Mutating a nanobody against a NIPSNAP protein

Target, a NIPSNAP protein from Micromonosporaceae (possibly one domain of it): MIAEFRTYRCAAADLDRLAARLHAAAVPVLTDLGAEVLGPWNRIRPEGGELRYVVHWRDAAHQEQGWLEFARDRRWIEARRSPIAITIDRDVWSV

Starting nanobody: QVQLVESGGGLVQAGGSLRLSCVVSGSTLNGAEMGWYRQAPGKQRELVAAIFSKDDTYYVDSVKGRFTISKDNAKKTVYLQMNSLKPEDTADYFCNLYRVSLGGEDVWGQGTQVTVSS

This is the structural model for those sequences.
């Protein structure tokens, strides 16, 4: 089991749209790929918007293949038609 | 660092054709998802076409059958062939590299202007 912690940072004005995109598109796609998603949780900081979620994968191969298929899923492609400027931090743990 | 440089834009009459190029430096195209976006005056940047690691493609409905995205891995170049151009295609066109293994970071070029006159 792998736990992948993901923290997204964006402009404060974009946080609601980012959260909505993750809820409406990213979470359903990841779930269909056999991952478990916890969150997302978000907050406003002086530096801008911050959003965090956790993805559970069976193993590293599932994680690698999962992100490849996620990028090609039509629901995610549609969500990315209007891009949001973000930065991402990842932290990966074995469970 | 990864850099994207677009070229091939210009002024063209409606019904004409242009080929845009995007040269990638600081990375290979292997395993990368590449795309073309456009931004018309007063509008937000929007996806036009994407090409994935297995060379399958995606197009928005407004350009299907007229535009073709392709890549040359050896030249680290992504192309957008635009045929049957319409005034509505007038925009700045931006190359995008999406880093899939990191779960979705975008790298952008500076853009190239396409103007389609009636």
């Amino acid at each position: 089991m792998i736990a992948e912690f993901r923290t997204y940072r964006c402009a404060a004005a974009d946080l609601d749209r980012l959260a909505a995109r993750l809820h409406a598109a990213a979470v359903p796609v990841l779930t269909d790929l056999g991952a478990e998603v916890l969150g997302p949780w978000n907050r406003i900081r002086p530096e801008g918007g911050e959003l965090r979620y956790v993805v559970h994968w069976r193993d590293a191969a599932h994680q690698e293949q999962g992100w490849l298929e996620f990028a090609r899923d039509r629901r995610w492609i549609e969500a990315r038609r209007s891009p949001i400027a973000i930065t991402i931090d990842r932290d990966v743990w074995s469970v | 660092q990864v850099q994207l440089v677009e070229s091939g834009g210009g002024l063209v009459q409606a019904g004409g054709s242009l080929r845009l190029s995007c040269v990638v430096s600081g990375s290979t195209l292997n395993g990368a998802e590449m795309g073309w976006y456009r931004q018309a005056p007063g509008k937000q940047r929007e996806l036009v076409a994407a090409i994935f690691s297995k060379d399958d493609t995606y197009y928005v409905d407004s350009v299907k059958g007229r535009f073709t995205i392709s890549k040359d891995n050896a030249k680290k170049t992504v192309y957008l062939q635009m045929n049957s151009l319409k005034p509505e295609d007038t925009a700045d066109y931006f190359c995008n590299l999406y880093r899939v293994s990191l779960g979705g970071e975008d790298v952008w070029g500076q853009g190239t202007q396409v103007t389609v006159s009636s």

The site spans the target's helical residues from W67 to R80, the loop residues R81 to P83 that follow, and strand residues including R6, I88 and R90. It mixes hydrophobic side chains with many arginines. Numbering is sequential along each chain, not by an antibody scheme. All structures and outcomes here are computed, not measured. Each step mutates the parent, the best nanobody so far.

Q: What does Y98→M + G104→V do in CDR3?

A: The pair performs like the parent in silico. Y98 lies against target A71 and R80 and hydrogen-bonds to W76; methionine keeps only the R80 contact. V104, like the glycine, merely grazes target I88. The separate effects are unknown, and neither mutation is kept.

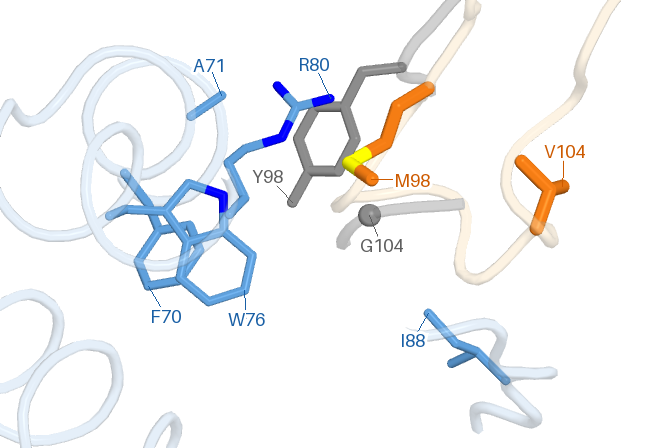
Y98→M + G104→V near target A71, W76, R80 and I88, with old side chains gray, new ones orange and target residues blue. Throughout, dashed lines are the polar contacts of just the one model drawn; the description keeps to bonds found in a majority of the models.

Q: What about Y58→E in CDR2?

A: It is computed to be neutral and is not kept. The tyrosine rests on target I77 and hydrogen-bonds to E78. Glutamate instead forms salt bridges with target R74 and R81, but sits near the like-charged E78, and binder D56 loses its bridge to target R72. Gains and losses may cancel.

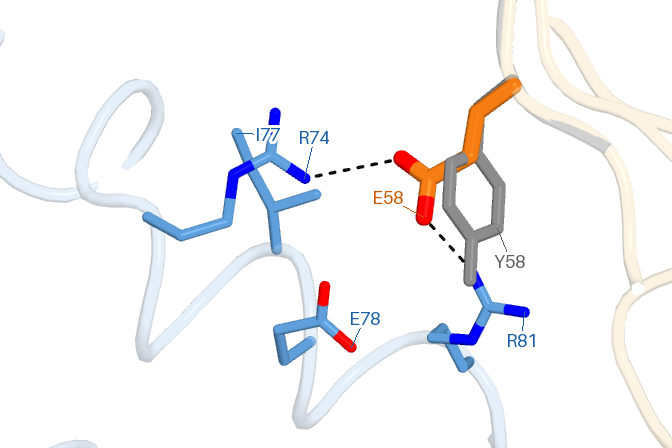
Y58→E with target R74, I77, E78 and R81, the old binder laid onto the new pose.

Q: How does E33→L in CDR1 fare?

A: It outperforms the parent by a wide margin in silico and is carried forward. A salt bridge to target R80 gives way to leucine packing on A71, and binder K54 no longer sits near the like-charged target R72. Binder D106 already pairs with R80, so a nonpolar group may serve better here than another acid.

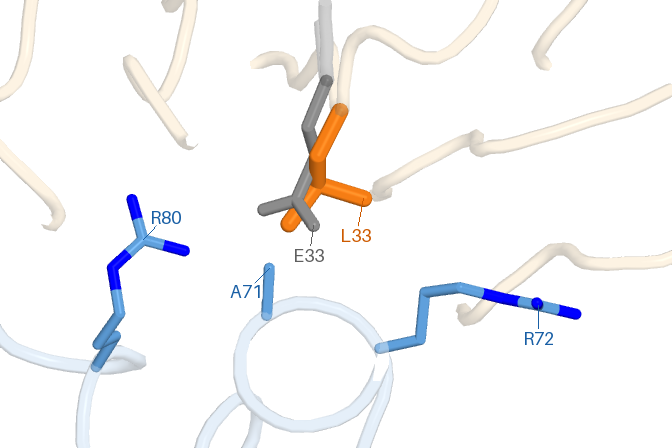
E33→L with target A71, R72 and R80.

Q: What follows from S101→A in CDR3?

A: The computed result is essentially unchanged, and serine stays. Either side chain only brushes target R90, suggesting that the hydroxyl contributes little.

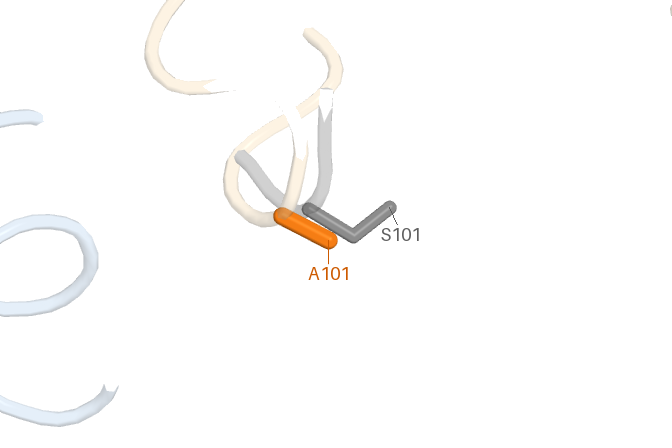
S101→A, with no target residue close enough to be drawn.

Q: What does Y58→K do?

A: It is computed to be strongly unfavorable. Lysine still touches target I77 and forms a salt bridge with E78, but the ring's packing on E78 goes, as do binder contacts with target W67, L68 and A71. A positive charge near target R74 and R81 may also be costly.

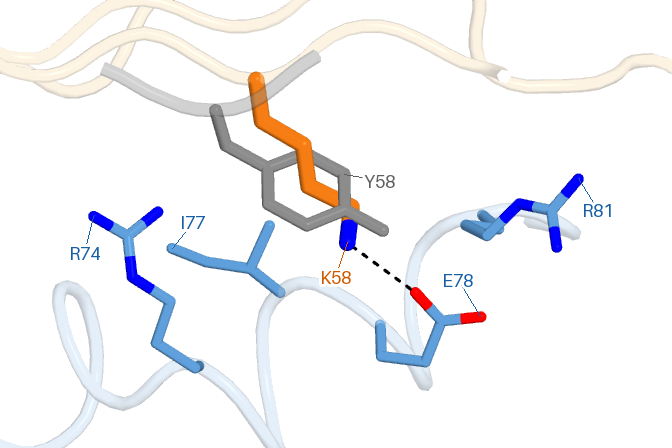
Y58→K with target R74, I77, E78 and R81.

Q: And V100→A in CDR3?

A: This variant outperforms in silico and becomes the parent. Valine touches target W67, L68 and A71, whereas alanine reaches only L68. Meanwhile binder L33 shifts from target A71 to I77, and binder V60 meets target R81. A smaller side chain may let the nanobody settle more comfortably against the helix.

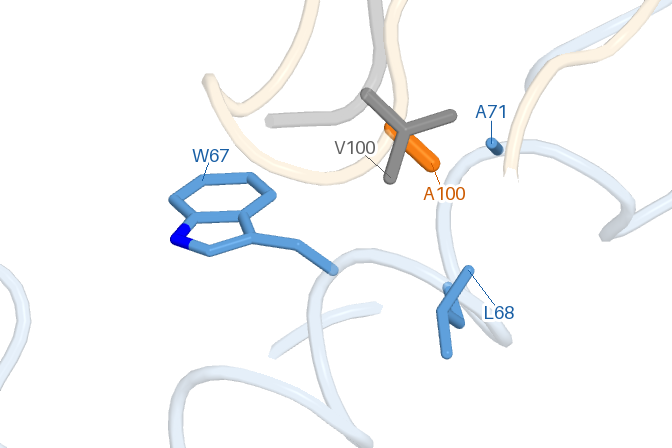
V100→A with target W67, L68 and A71.

Q: What comes of T57→D + S101→D?

A: The pair is computed to be favorable, and both are carried forward. In CDR2, D57 keeps threonine's backbone hydrogen bond to target R74. D101 now lies against target L68, while binder A100 moves onto target W67 and A71. Added negative charge plausibly suits this arginine-rich site, but neither mutation can be credited alone.

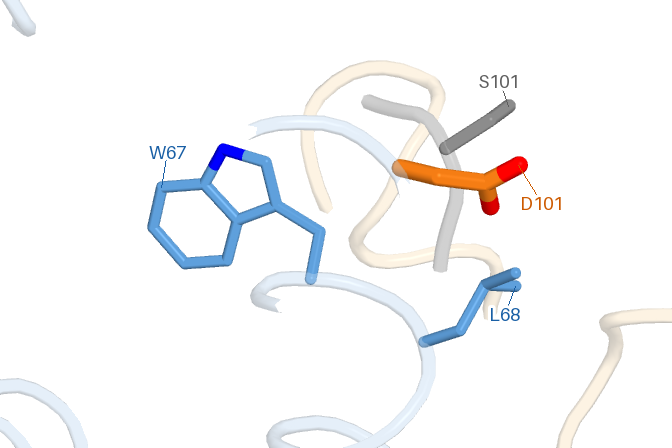
S101→D with target W67 and L68.

Q: How does F52→Y in CDR2 compare?

A: It comes out level in silico, so phenylalanine remains. Both rings lie against target R72, and the hydroxyl gains no evident partner.

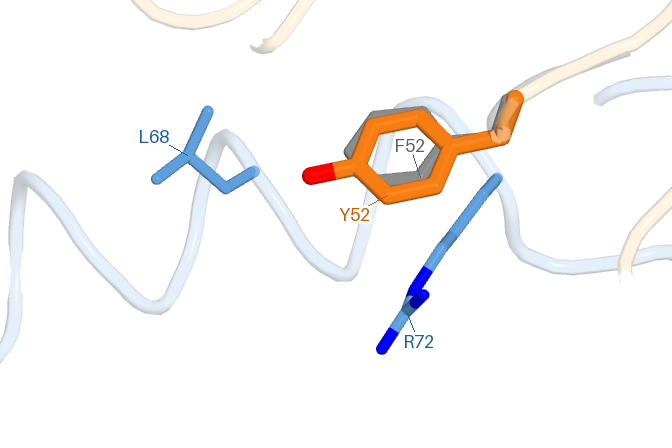
F52→Y with target L68 and R72.

Q: What is the effect of Y58→F + Y98→F?

A: Together they underperform badly in silico. Both rings stay packed, but position 58 loses its hydrogen bond to target E78 and position 98 its bond to W76. Binder D56 also loses a salt bridge to target R74. The hydroxyls may help position the rings, though earlier replacements of each tyrosine were tolerated in the starting design, and the cost cannot be divided between them.

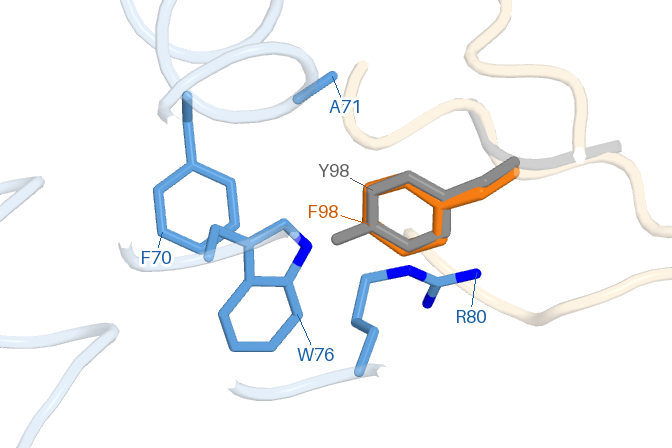
Y98→F with target F70, A71, W76 and R80.

Q: What happens with G103→A in CDR3?

A: The mutation is computed to be unfavorable. Glycine's backbone hydrogen-bonds to target R6, while alanine only skims R6 and I88, and binder D101 leaves target L68. The loop may need glycine's conformational freedom to make that bond.

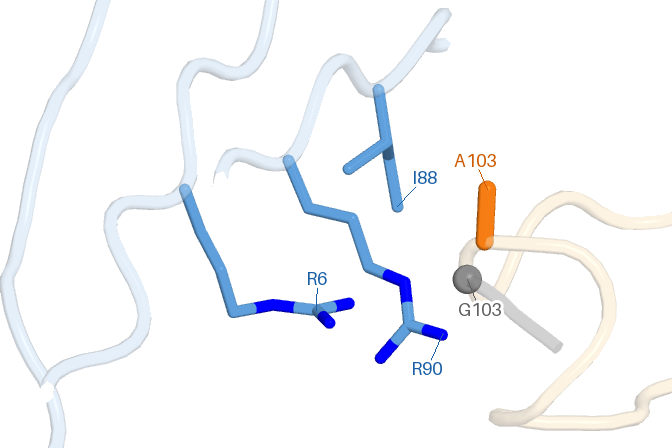
G103→A with target R6, I88 and R90.

Q: What about F52→Q + D106→A?

A: The variant underperforms severely in silico, with no reliably predicted binding arrangement. It removes the ring that lies on target R72 and the CDR3 acid that pairs with target R80. Either loss, or both, could be responsible.

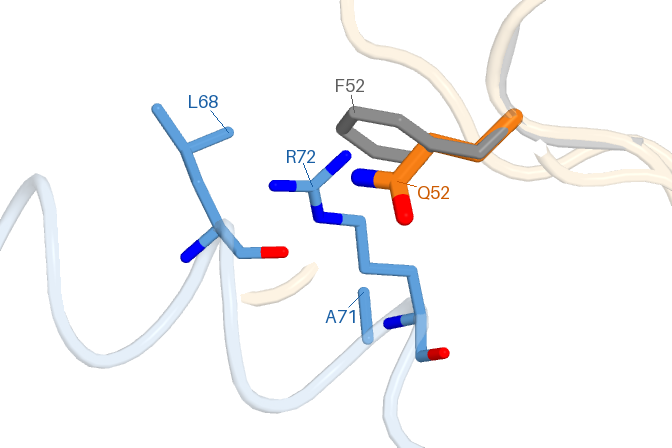
F52→Q with target L68, A71 and R72, the variant laid onto the parent's pose.

Q: How does D101→R perform?

A: It underperforms in silico. Arginine trades the contact with target L68 for a salt bridge to E64, while binder A100 leaves target W67 and binder Y98 stops packing on target W76. The new bridge apparently does not repay the disturbed packing.

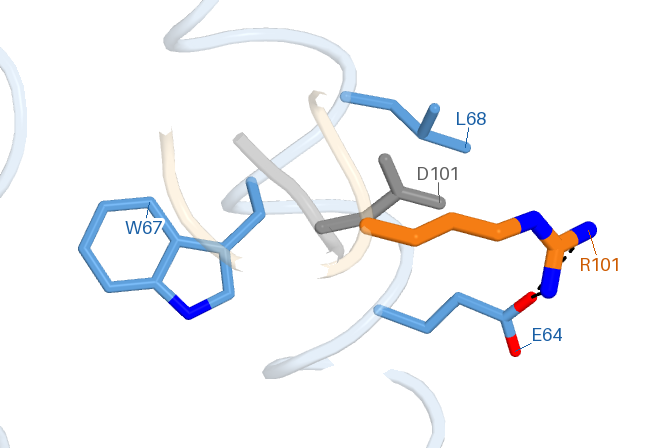
D101→R with target E64, W67 and L68.

Q: What does G31→P do in CDR1?

A: The computed effect is unfavorable. Proline packs against target L68, which glycine hardly reaches, but binder D101 loses L68 and binder A100 moves there from target W67 and A71. The added contact seems to come at the expense of CDR3's fit.

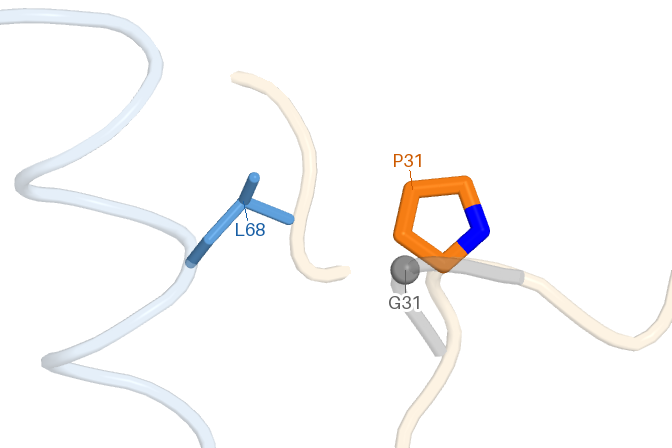
G31→P with target L68.

Q: And Y58→R + L102→P?

A: In silico, this pair underperforms by a large margin. R58 lies on target R74 and I77 but loses the tyrosine's hold on E78. In CDR3, P102 packs on target R90, which leucine only grazes, and binder G103 loses its bond to target R6. The lysine result makes R58 a suspect, though proline may also distort the loop.

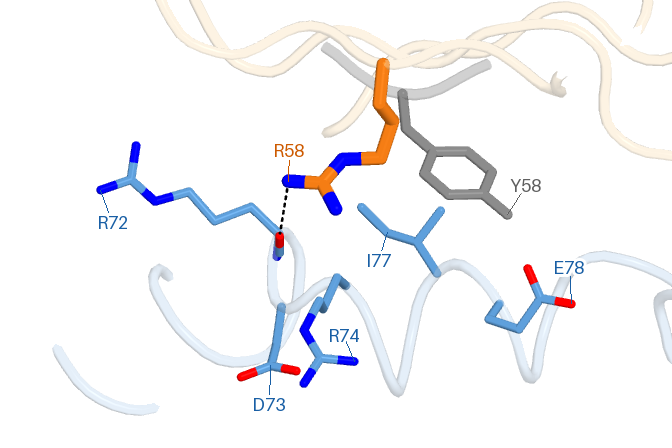
Y58→R with target R72, R74, I77 and E78.

Q: What changes with D56→E in CDR2?

A: The outcome is computed to be about the same, and aspartate stays. It bridges target R72 and R74, whereas the longer glutamate bridges only R72 but also packs against it, apparently an even exchange.

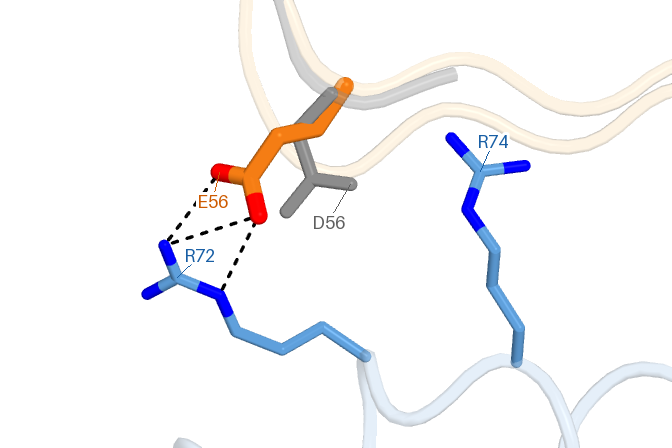
D56→E with target R72 and R74.

Q: How does Y58→L + D106→A fare?

A: It is computed to be highly unfavorable, and its placement on the target is too uncertain to read contacts from. Leucine cannot make the tyrosine's hydrogen bond to target E78, nor alanine the salt bridge to R80. Their separate costs are unknown.

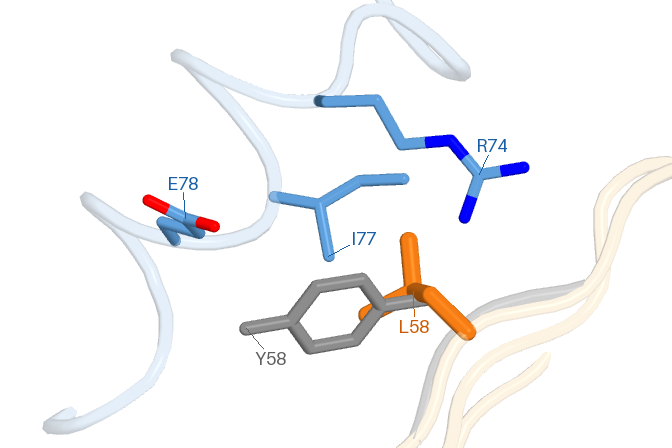
Y58→L with target R74, I77 and E78, the variant laid onto the parent's pose.

Q: What results from A100→I + D106→L?

A: The variant heavily underperforms in silico and yields no trustworthy complex. Isoleucine adds bulk where alanine meets target W67 and A71, and leucine removes the charge facing R80. Every variant lacking binder D106 has lost its predicted pose, which implicates that salt bridge, although each carries another mutation.

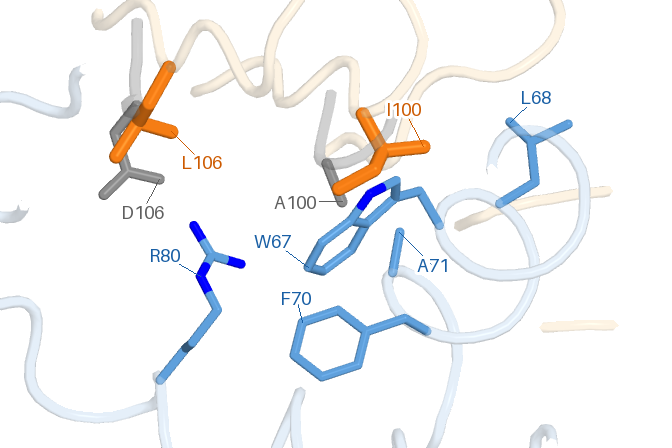
A100→I + D106→L with target W67, A71 and R80, the variant laid onto the parent's pose.

Q: What does G104→A do?

A: It is computed to be unfavorable. Both residues scarcely touch target I88, so direct contact does not explain this. The loop rearranges: the backbone bond to target R6 passes from binder G103 to A100, which leaves target A71. Valine was tolerated here alongside Y98→M in the starting design, so the preference for glycine may depend on context.

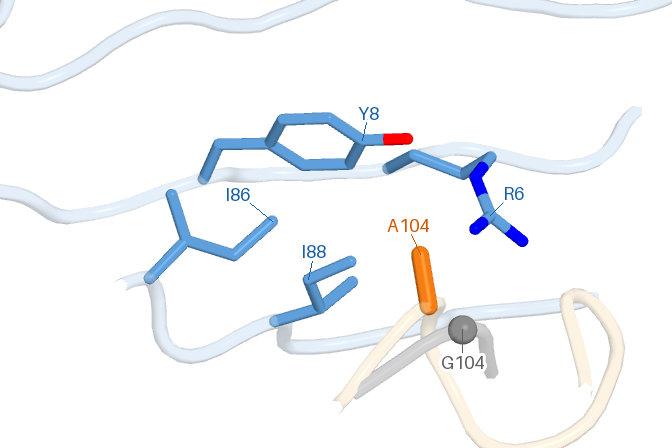
G104→A with target R6, Y8, I86 and I88.

The best design overall carries E33→L + T57→D + V100→A + S101→D and far outperforms the start in silico, with a confidently predicted interface.

Its sequence: QVQLVESGGGLVQAGGSLRLSCVVSGSTLNGALMGWYRQAPGKQRELVAAIFSKDDDYYVDSVKGRFTISKDNAKKTVYLQMNSLKPEDTADYFCNLYRADLGGEDVWGQGTQVTVSS

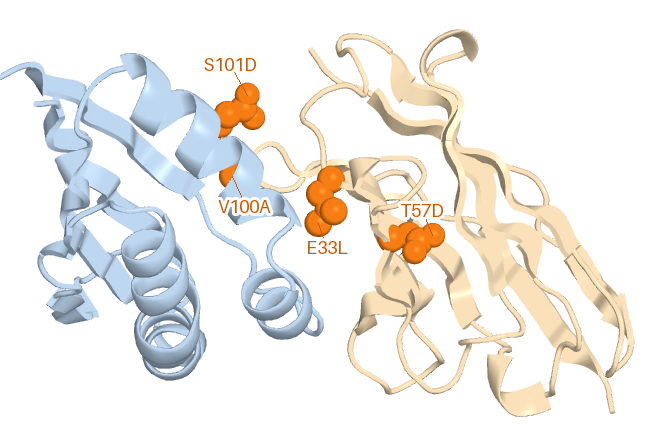
The final complex, with the target pale blue, the binder pale orange and side chains that differ from the start as orange spheres.

Against this target, the predictions favor a nanobody that covers the helical face with nonpolar and aromatic groups and meets the arginines with acids. They prefer leucine at binder position 33, by target I77, and a small alanine at 100, against target W67 and A71. Binder Y58 holds target I77 and E78, binder Y98 holds target A71, W76 and R80, and either phenylalanine or tyrosine at 52 covers target R72.

The favored acids are binder D106 facing target R80, aspartate or glutamate at 56 facing target R72, and D57 with D101 as a pair. Framework residues Y37, R45, L47 and W108, never varied here, meet the target's R80 to P83 stretch.

The predictions argue against positive charge at binder positions 58 and 101, removing both tyrosine hydroxyls, proline at 31, alanine in place of G103 or G104 and, probably, losing D106. A new salt bridge or contact is not favored in itself, particularly when the surrounding packing gives way.